The starting design was a 73-residue minibinder that rested two helices against a ricin B lectin domain-containing protein from Aspergillus.

Target sequence: MQFSLSFAAFIALSGQTLAQSATGSYVITESDNILTAKGTSPAVFSPFNGSYDQIWSFNGVGFGTVVIQCQDSPDYLNCDEDGSPCTPSTEPQIFEPIKRGQELYQISDDSGDLFLAESSDKTIHLVYDVQDDEKALFTLTRPAEFKET

Starting binder sequence: NRAKAAFDAFDREVKALEKVFDAMFEATKGKDPELYRKTEETYEIPKKVVGKIKVELIKLSPKEEAEEAAANQ

In silico complex, binder last:
Amino acid sequence: MQFSLSFAAFIALSGQTLAQSATGSYVITESDNILTAKGTSPAVFSPFNGSYDQIWSFNGVGFGTVVIQCQDSPDYLNCDEDGSPCTPSTEPQIFEPIKRGQELYQISDDSGDLFLAESSDKTIHLVYDVQDDEKALFTLTRPAEFKET
Amino acid sequence: NRAKAAFDAFDREVKALEKVFDAMFEATKGKDPELYRKTEETYEIPKKVVGKIKVELIKLSPKEEAEEAAANQ
Repeated sequence: MQFSLSFAAFIALSGQTLAQSATGSYVITESDNILTAKGTSPAVFSPFNGSYDQIWSFNGVGFGTVVIQCQDSPDYLNCDEDGSPCTPSTEPQIFEPIKRGQELYQISDDSGDLFLAESSDKTIHLVYDVQDDEKALFTLTRPAEFKET
Repeated sequence: NRAKAAFDAFDREVKALEKVFDAMFEATKGKDPELYRKTEETYEIPKKVVGKIKVELIKLSPKEEAEEAAANQ
């Protein structure tokens, strides 16, 4: 490994203070499943259904942070710190999308200590130890550019 | 009407502050590691405060604030 390659990768990651890249409407994908709003029940990753319940609005609230709102409901993605499944709620919650690749993001909570991750039961929750965890790495795709798989 | 103007003014001040931090990061990156790190630590203060203020404003006027946040991309 050359120093210049490692240094360039570090500098590219440090440039994530440019927050404007992760706002607007997105389809949130992990392993071909799409985060789907289920009213006030826990959100789940499920196959493409062509419905607005699979579109999420990342509304910027400054400094690279967002609230994540359902497309066809006023509710917001909301997660307890105890590992309970995240649910749509009237209470907004602050998240920080962190770009890791072309369309690949991790999404931390306000503290920066917790990250969104898919559970084995296909729900989503906040976790502490996210090191190379594929379940905490999401593809954010504009709805107009999303292709069914 | 006056509430909307106040929200717009707040958003302009937030963006101005973000530009100050961007300038500090540009000026110190690769040149003054200690000051760059201190800038990172200081950046966390307005980041959390502004976010909390916007969340409270959304709770007061959720439909209008959500529309403006989406439009200010």

All structures and binding outcomes here were computed, and none was measured in an experiment.

Much of the binder gathered around F63, an aromatic residue on a target loop. Binder V14, L17 and E18 from helix 1 and Y43, P46, K47 and V50 from helix 2 all lay against it, and E18 and Y43 hydrogen-bonded to its backbone. K47 also met target T65 and formed a salt bridge with target E96. Farther along helix 2, binder K54 rested on target V61, V55 on target P92 and I94, I58 on target Y76, and A69 on target N59. Binder K59 touched target P92 and paired with target E91.

## Design 1: V55M

V55M was predicted to bind worse than the starting design. The binder's valine had sat against target P92 and I94, and the methionine variant could not be placed reliably on the target. A compact, branched side chain may suit this spot better than a long, flexible one. The starting design remained the current lead.

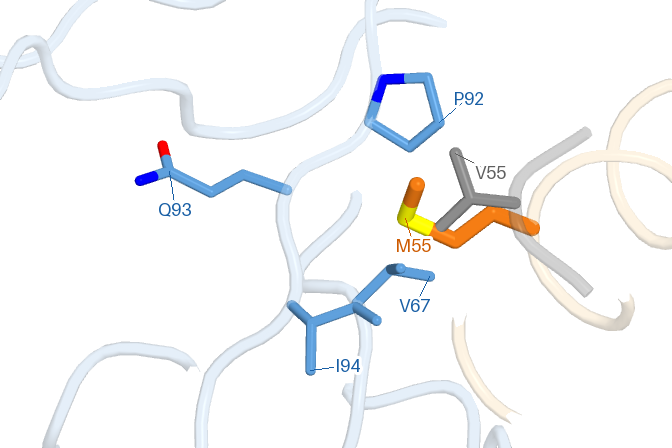
Binder mutation V55M, with the old side chain in gray, the new one in orange, and target V67, P92, Q93 and I94 in blue. These views use one predicted model apiece and draw its polar contacts as dashes; some don't hold up in repeat predictions, and the text doesn't count them.

## Design 2: G51A

Computed binding went down with G51A, and the mutation was set aside. Binder G51, in helix 2, had only grazed target V61 and I94. Alanine usually favors a helix more than glycine does, but this variant had no dependable pose, so contacts could not explain the loss.

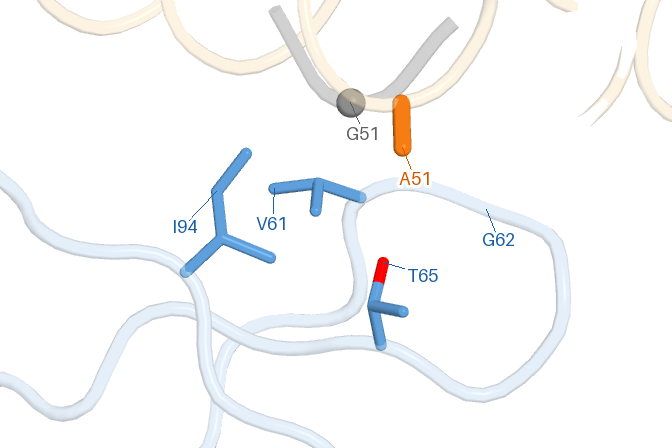
G51A laid onto the earlier pose, beside target V61, G62, T65 and I94.

## Design 3: E18L

E18L was expected to reduce affinity sharply. Binder E18 had both leaned on target F63 and hydrogen-bonded to its backbone. Leucine offers nonpolar surface but no side-chain hydrogen bond, which may be why no convincing pose emerged. The current lead kept its glutamate.

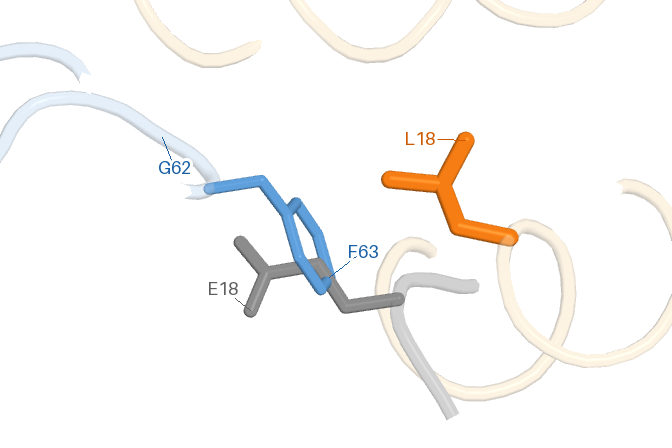
E18L with target G62 and F63.

## Design 4: K29R

K29R left predicted binding about the same and was not adopted. The lysine, in a binder loop, had made no lasting contact with the target. The pose shifted and the arginine just brushed target Q16, apparently too lightly to matter.

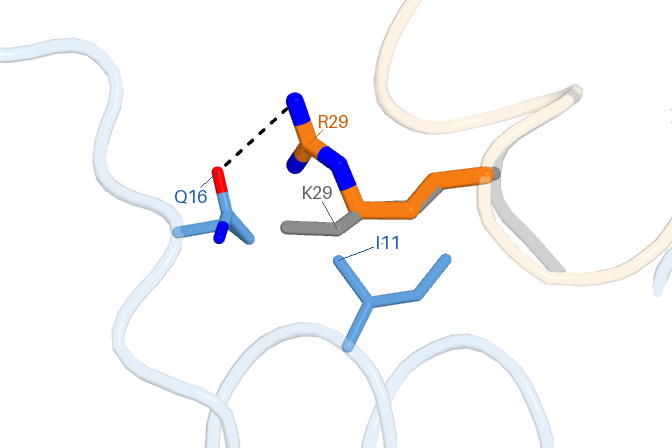
K29R near target I11 and Q16, with the old binder laid onto the new pose.

## Design 5: K54L

With K54L, the design was predicted to bind far better and became the current lead. Both side chains lay against target V61, though the pose shifted. Leucine probably made the better neighbor for this strand valine because it could cover nonpolar surface without bringing along a charge that needs water.

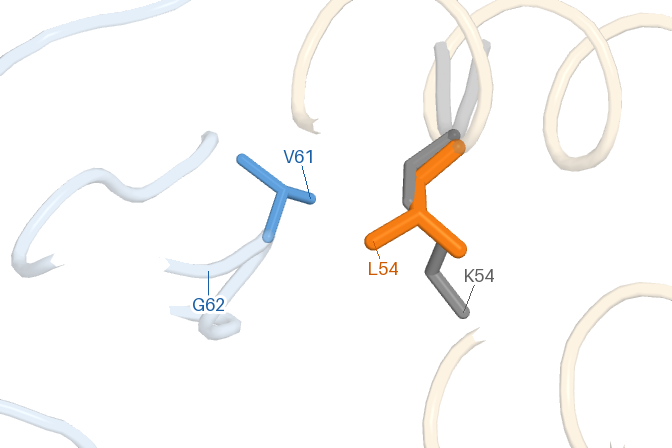
K54L with target V61 and G62.

## Design 6: E18D/L54A

Computed binding fell steeply with E18D/L54A, so neither mutation was kept. No reliable pose was found. Aspartate retains the charge of binder E18 but may not reach the backbone of target F63, while alanine offers target V61 much less surface than leucine. Either shortening, or both, could have been responsible.

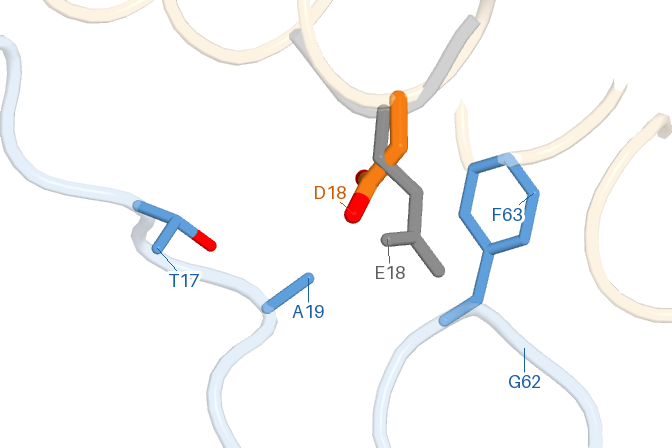
E18D laid onto the earlier pose, beside target T17, A19, G62 and F63.

## Design 7: E18V

The E18V design was predicted to bind far worse than the current lead, and it had no well-defined placement. Like leucine, valine cannot supply a side-chain hydrogen bond to the backbone of target F63, and it is also a poorer helix former. The replacements at binder position 18 together suggested a need for both the reach and the polar tip of glutamate, which stayed.

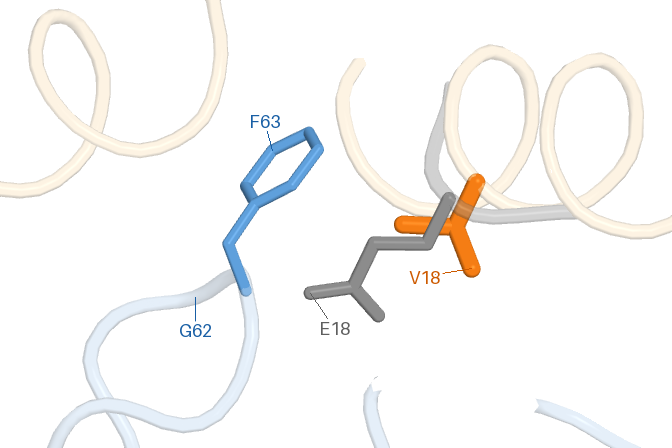
E18V laid onto the earlier pose, beside target G62 and F63.

## Design 8: P46N/G51A

P46N/G51A was expected to enhance affinity, and both mutations joined L54 in the current lead. In a shifted pose, binder N46 lay against target F63 as the proline had, and A51 settled onto target I94, which glycine had only skimmed. Replacing a proline and a glycine may also have steadied helix 2. Yet G51A alone had lowered computed binding in the starting design, so any benefit from alanine seemed to depend on N46, L54 or both.

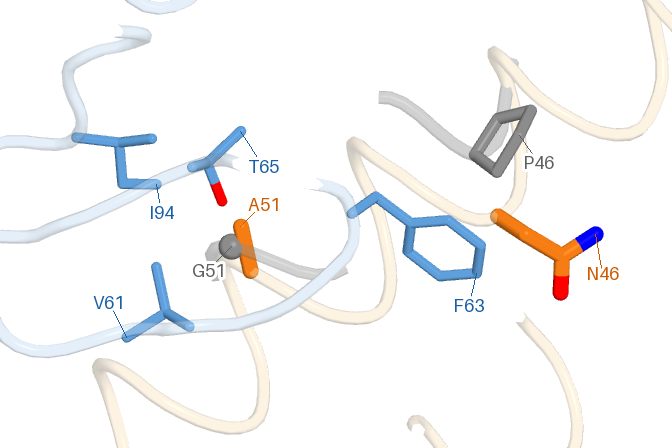
P46N/G51A with target V61, F63, T65 and I94.

## Design 9: A51V

A51V sent computed binding far down and was dropped. Valine kept the contact with target I94 and added one with D110, and binder I58 gained contacts with target P92 and I94. But as the pose moved, binder K47 left target T65, V55 left target P92, and K59 lost its salt bridge to target E91. The extra bulk seemed to lever helix 2 out of a better arrangement.

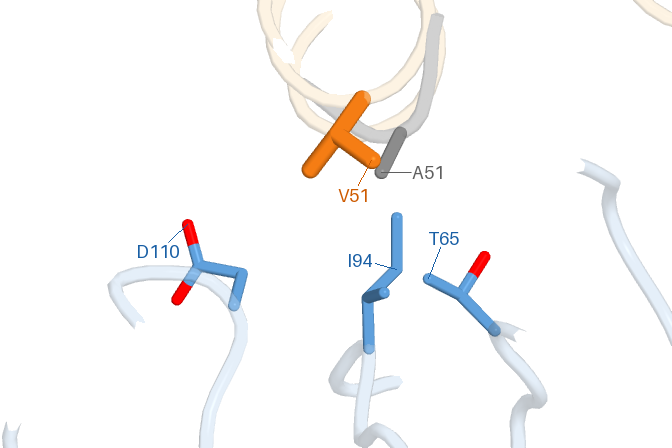
A51V near target T65, I94 and D110, with the old binder laid onto the new pose.

## Design 10: L54M

Predicted binding was essentially unchanged by L54M. Despite a shift in pose, methionine covered target V61 as leucine had, suggesting that nonpolar character mattered more here than exact shape. The current lead retained leucine.

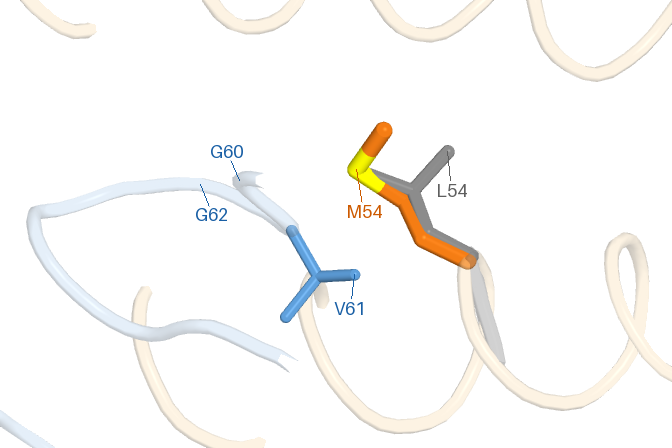
L54M near target G60, V61 and G62, with the old binder laid onto the new pose.

## Design 11: A51F

A51F was expected to reduce affinity greatly, and alanine stayed. Where the binder's methyl group had fitted against target I94, the aromatic ring yielded no trustworthy pose. Taken with A51V, this pointed to a space too tight for a large side chain.

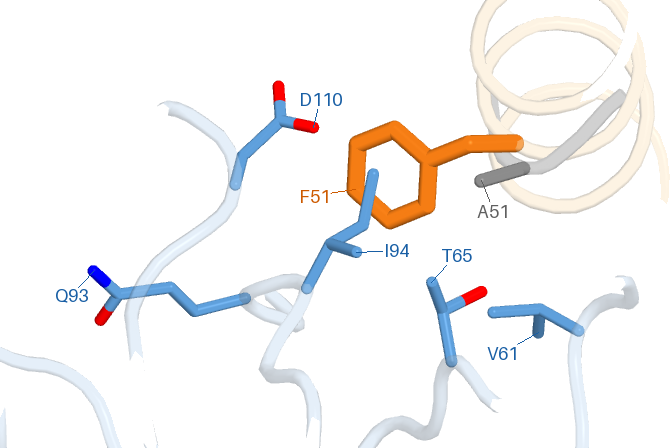
A51F laid onto the earlier pose, beside target V61, T65, Q93, I94 and D110.

## Design 12: V14W

With V14W, the binder was predicted to bind much worse, so the mutation was discarded. Binder V14 had been part of the cluster around target F63, and the tryptophan variant found no clear position on the target. Its large ring system probably crowded the space that F63 occupied.

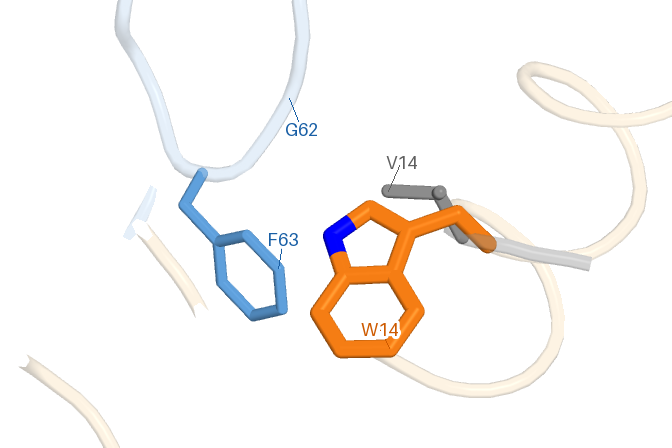
V14W laid onto the earlier pose, beside target G62 and F63.

## Design 13: A23K/Y36Q

Computed binding dropped sharply with A23K/Y36Q, and the current lead stood. Binder position 23, in helix 1, made no consistent target contact before or after. In helix 2, Y36 had brushed target Q16, whereas the glutamine brushed target L13 and S14 in an altered pose. Such faint contacts did not explain so large a loss, and neither mutation could be singled out.

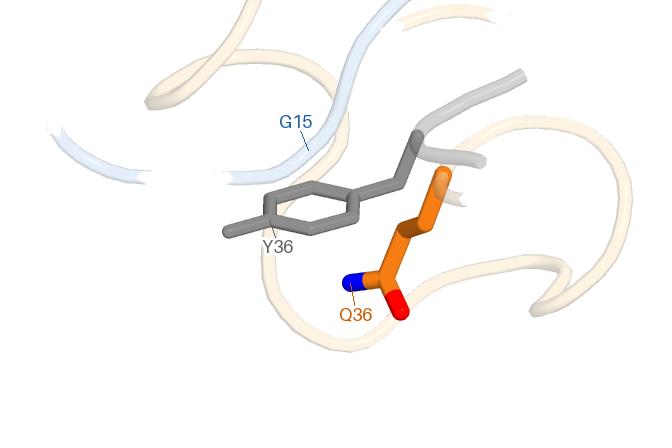
Y36Q near target G15, with the old binder laid onto the new pose.

## Design 14: K47V/I58F

K47V/I58F was predicted to bind far worse and was not carried forward. Binder K47 had lain across target F63 and T65 and paired with E96, while I58 in the current lead only skimmed target V61, V67, Y76 and P92. The variant had no reliable pose. Valine cannot form the salt bridge and phenylalanine may have been too bulky, but their effects could not be separated.

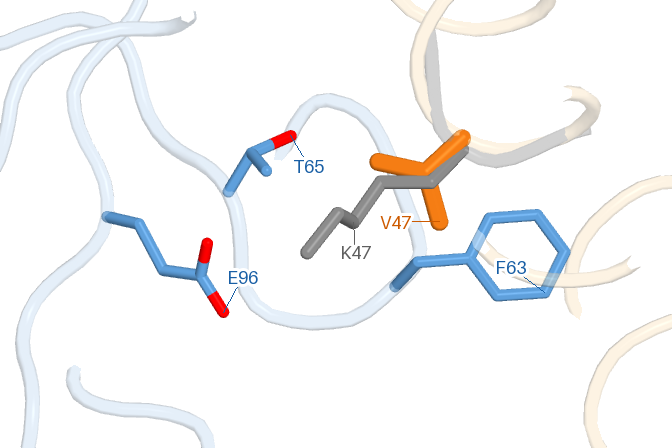
K47V laid onto the earlier pose, beside target F63, T65 and E96.

## Design 15: E26V

Expected affinity held about level with E26V, which was not taken up. Neither side chain at this helix 1 position engaged the target steadily. The pose shifted and binder A51 picked up a contact with target V61, with no evident benefit.

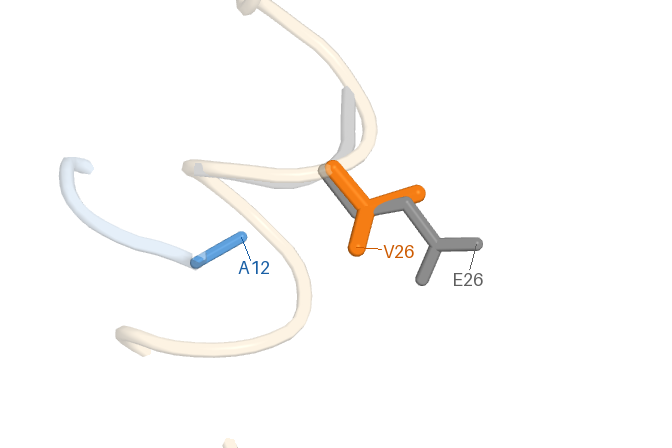
E26V near target A12, with the old binder laid onto the new pose.

## Design 16: A51G/L54K

A51G/L54K was expected to reduce affinity markedly. These reversions left P46N as the only change from the start. Binder K54 still reached target V61, but G51 merely grazed target V61 and I94, and N46 came away from target F63 as the pose moved. N46 alone therefore seemed insufficient, and the current lead kept A51 and L54.

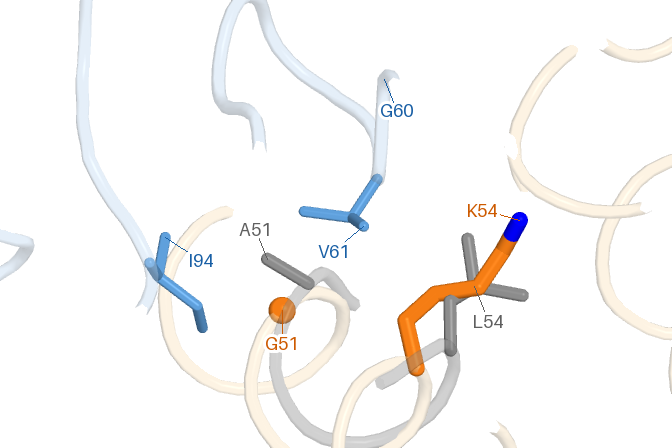
A51G/L54K near target G60, V61 and I94, with the old binder laid onto the new pose.

## Design 17: P62D

Computed binding went up with P62D, making this design the current lead. Binder P62, in helix 2, had no stable target contact, whereas aspartate formed a hydrogen bond to target Y76. A carboxylate is a good acceptor for a tyrosine hydroxyl, which could account for the gain, although removing a proline from the helix may also have helped.

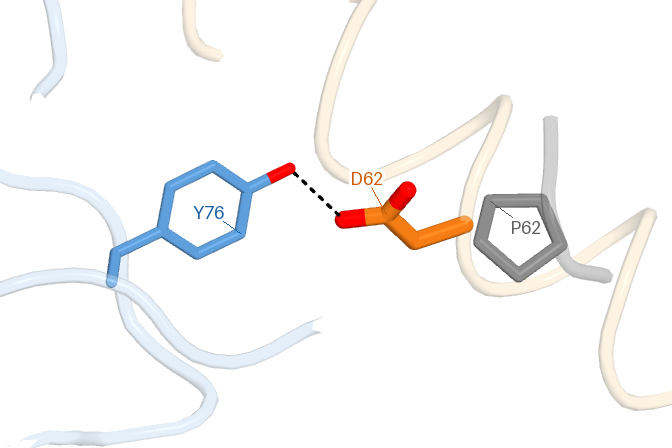
P62D with target Y76.

## The resulting binder

The best design overall was design 17, which carried P46N/G51A/K54L/P62D and was predicted to bind far better than the start, with a confidently modelled interface.

Final binder sequence: NRAKAAFDAFDREVKALEKVFDAMFEATKGKDPELYRKTEETYEINKKVVAKILVELIKLSDKEEAEEAAANQ

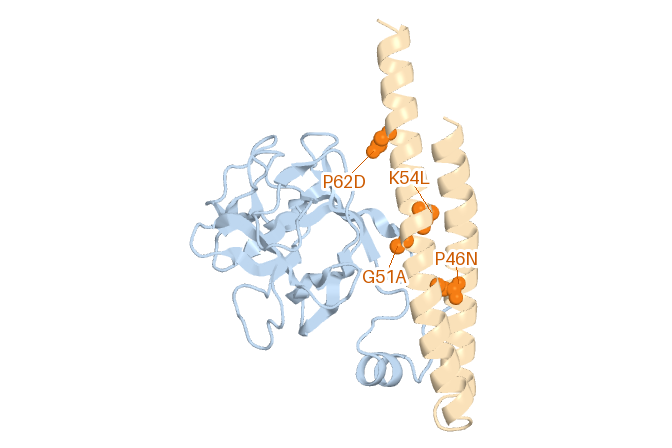
The whole final complex, with the target in pale blue, the binder in pale orange, and side chains that differ from the start as orange spheres.

The predictions favored a binder that enclosed target F63, here with V14, L17, E18, F21, Y43, N46, K47 and V50. Within that group they preferred glutamate at 18, hydrogen-bonded to the target backbone, and a modest nonpolar side chain at 14. Along helix 2 they favored leucine or methionine at 54 against target V61, valine at 55 against target P92 and I94, and alanine at 51 against I94 when accompanied by N46 and L54.

Polar contacts completed the favored interface, pairing binder K47 with target E96, K59 with target E91, and D62 with target Y76. Binder K48 and K52 also engaged target D110, and Y36 rested on target F10, though none of these three binder residues was tested alone.

The predictions argued against bulk at binder positions 14 and 51, nonpolar replacements at 18, lysine at 54 and methionine at 55. They also disfavored E18D/L54A, A23K/Y36Q and K47V/I58F as pairs, and showed little to gain from the mutations at 26 and 29, away from the main contacts.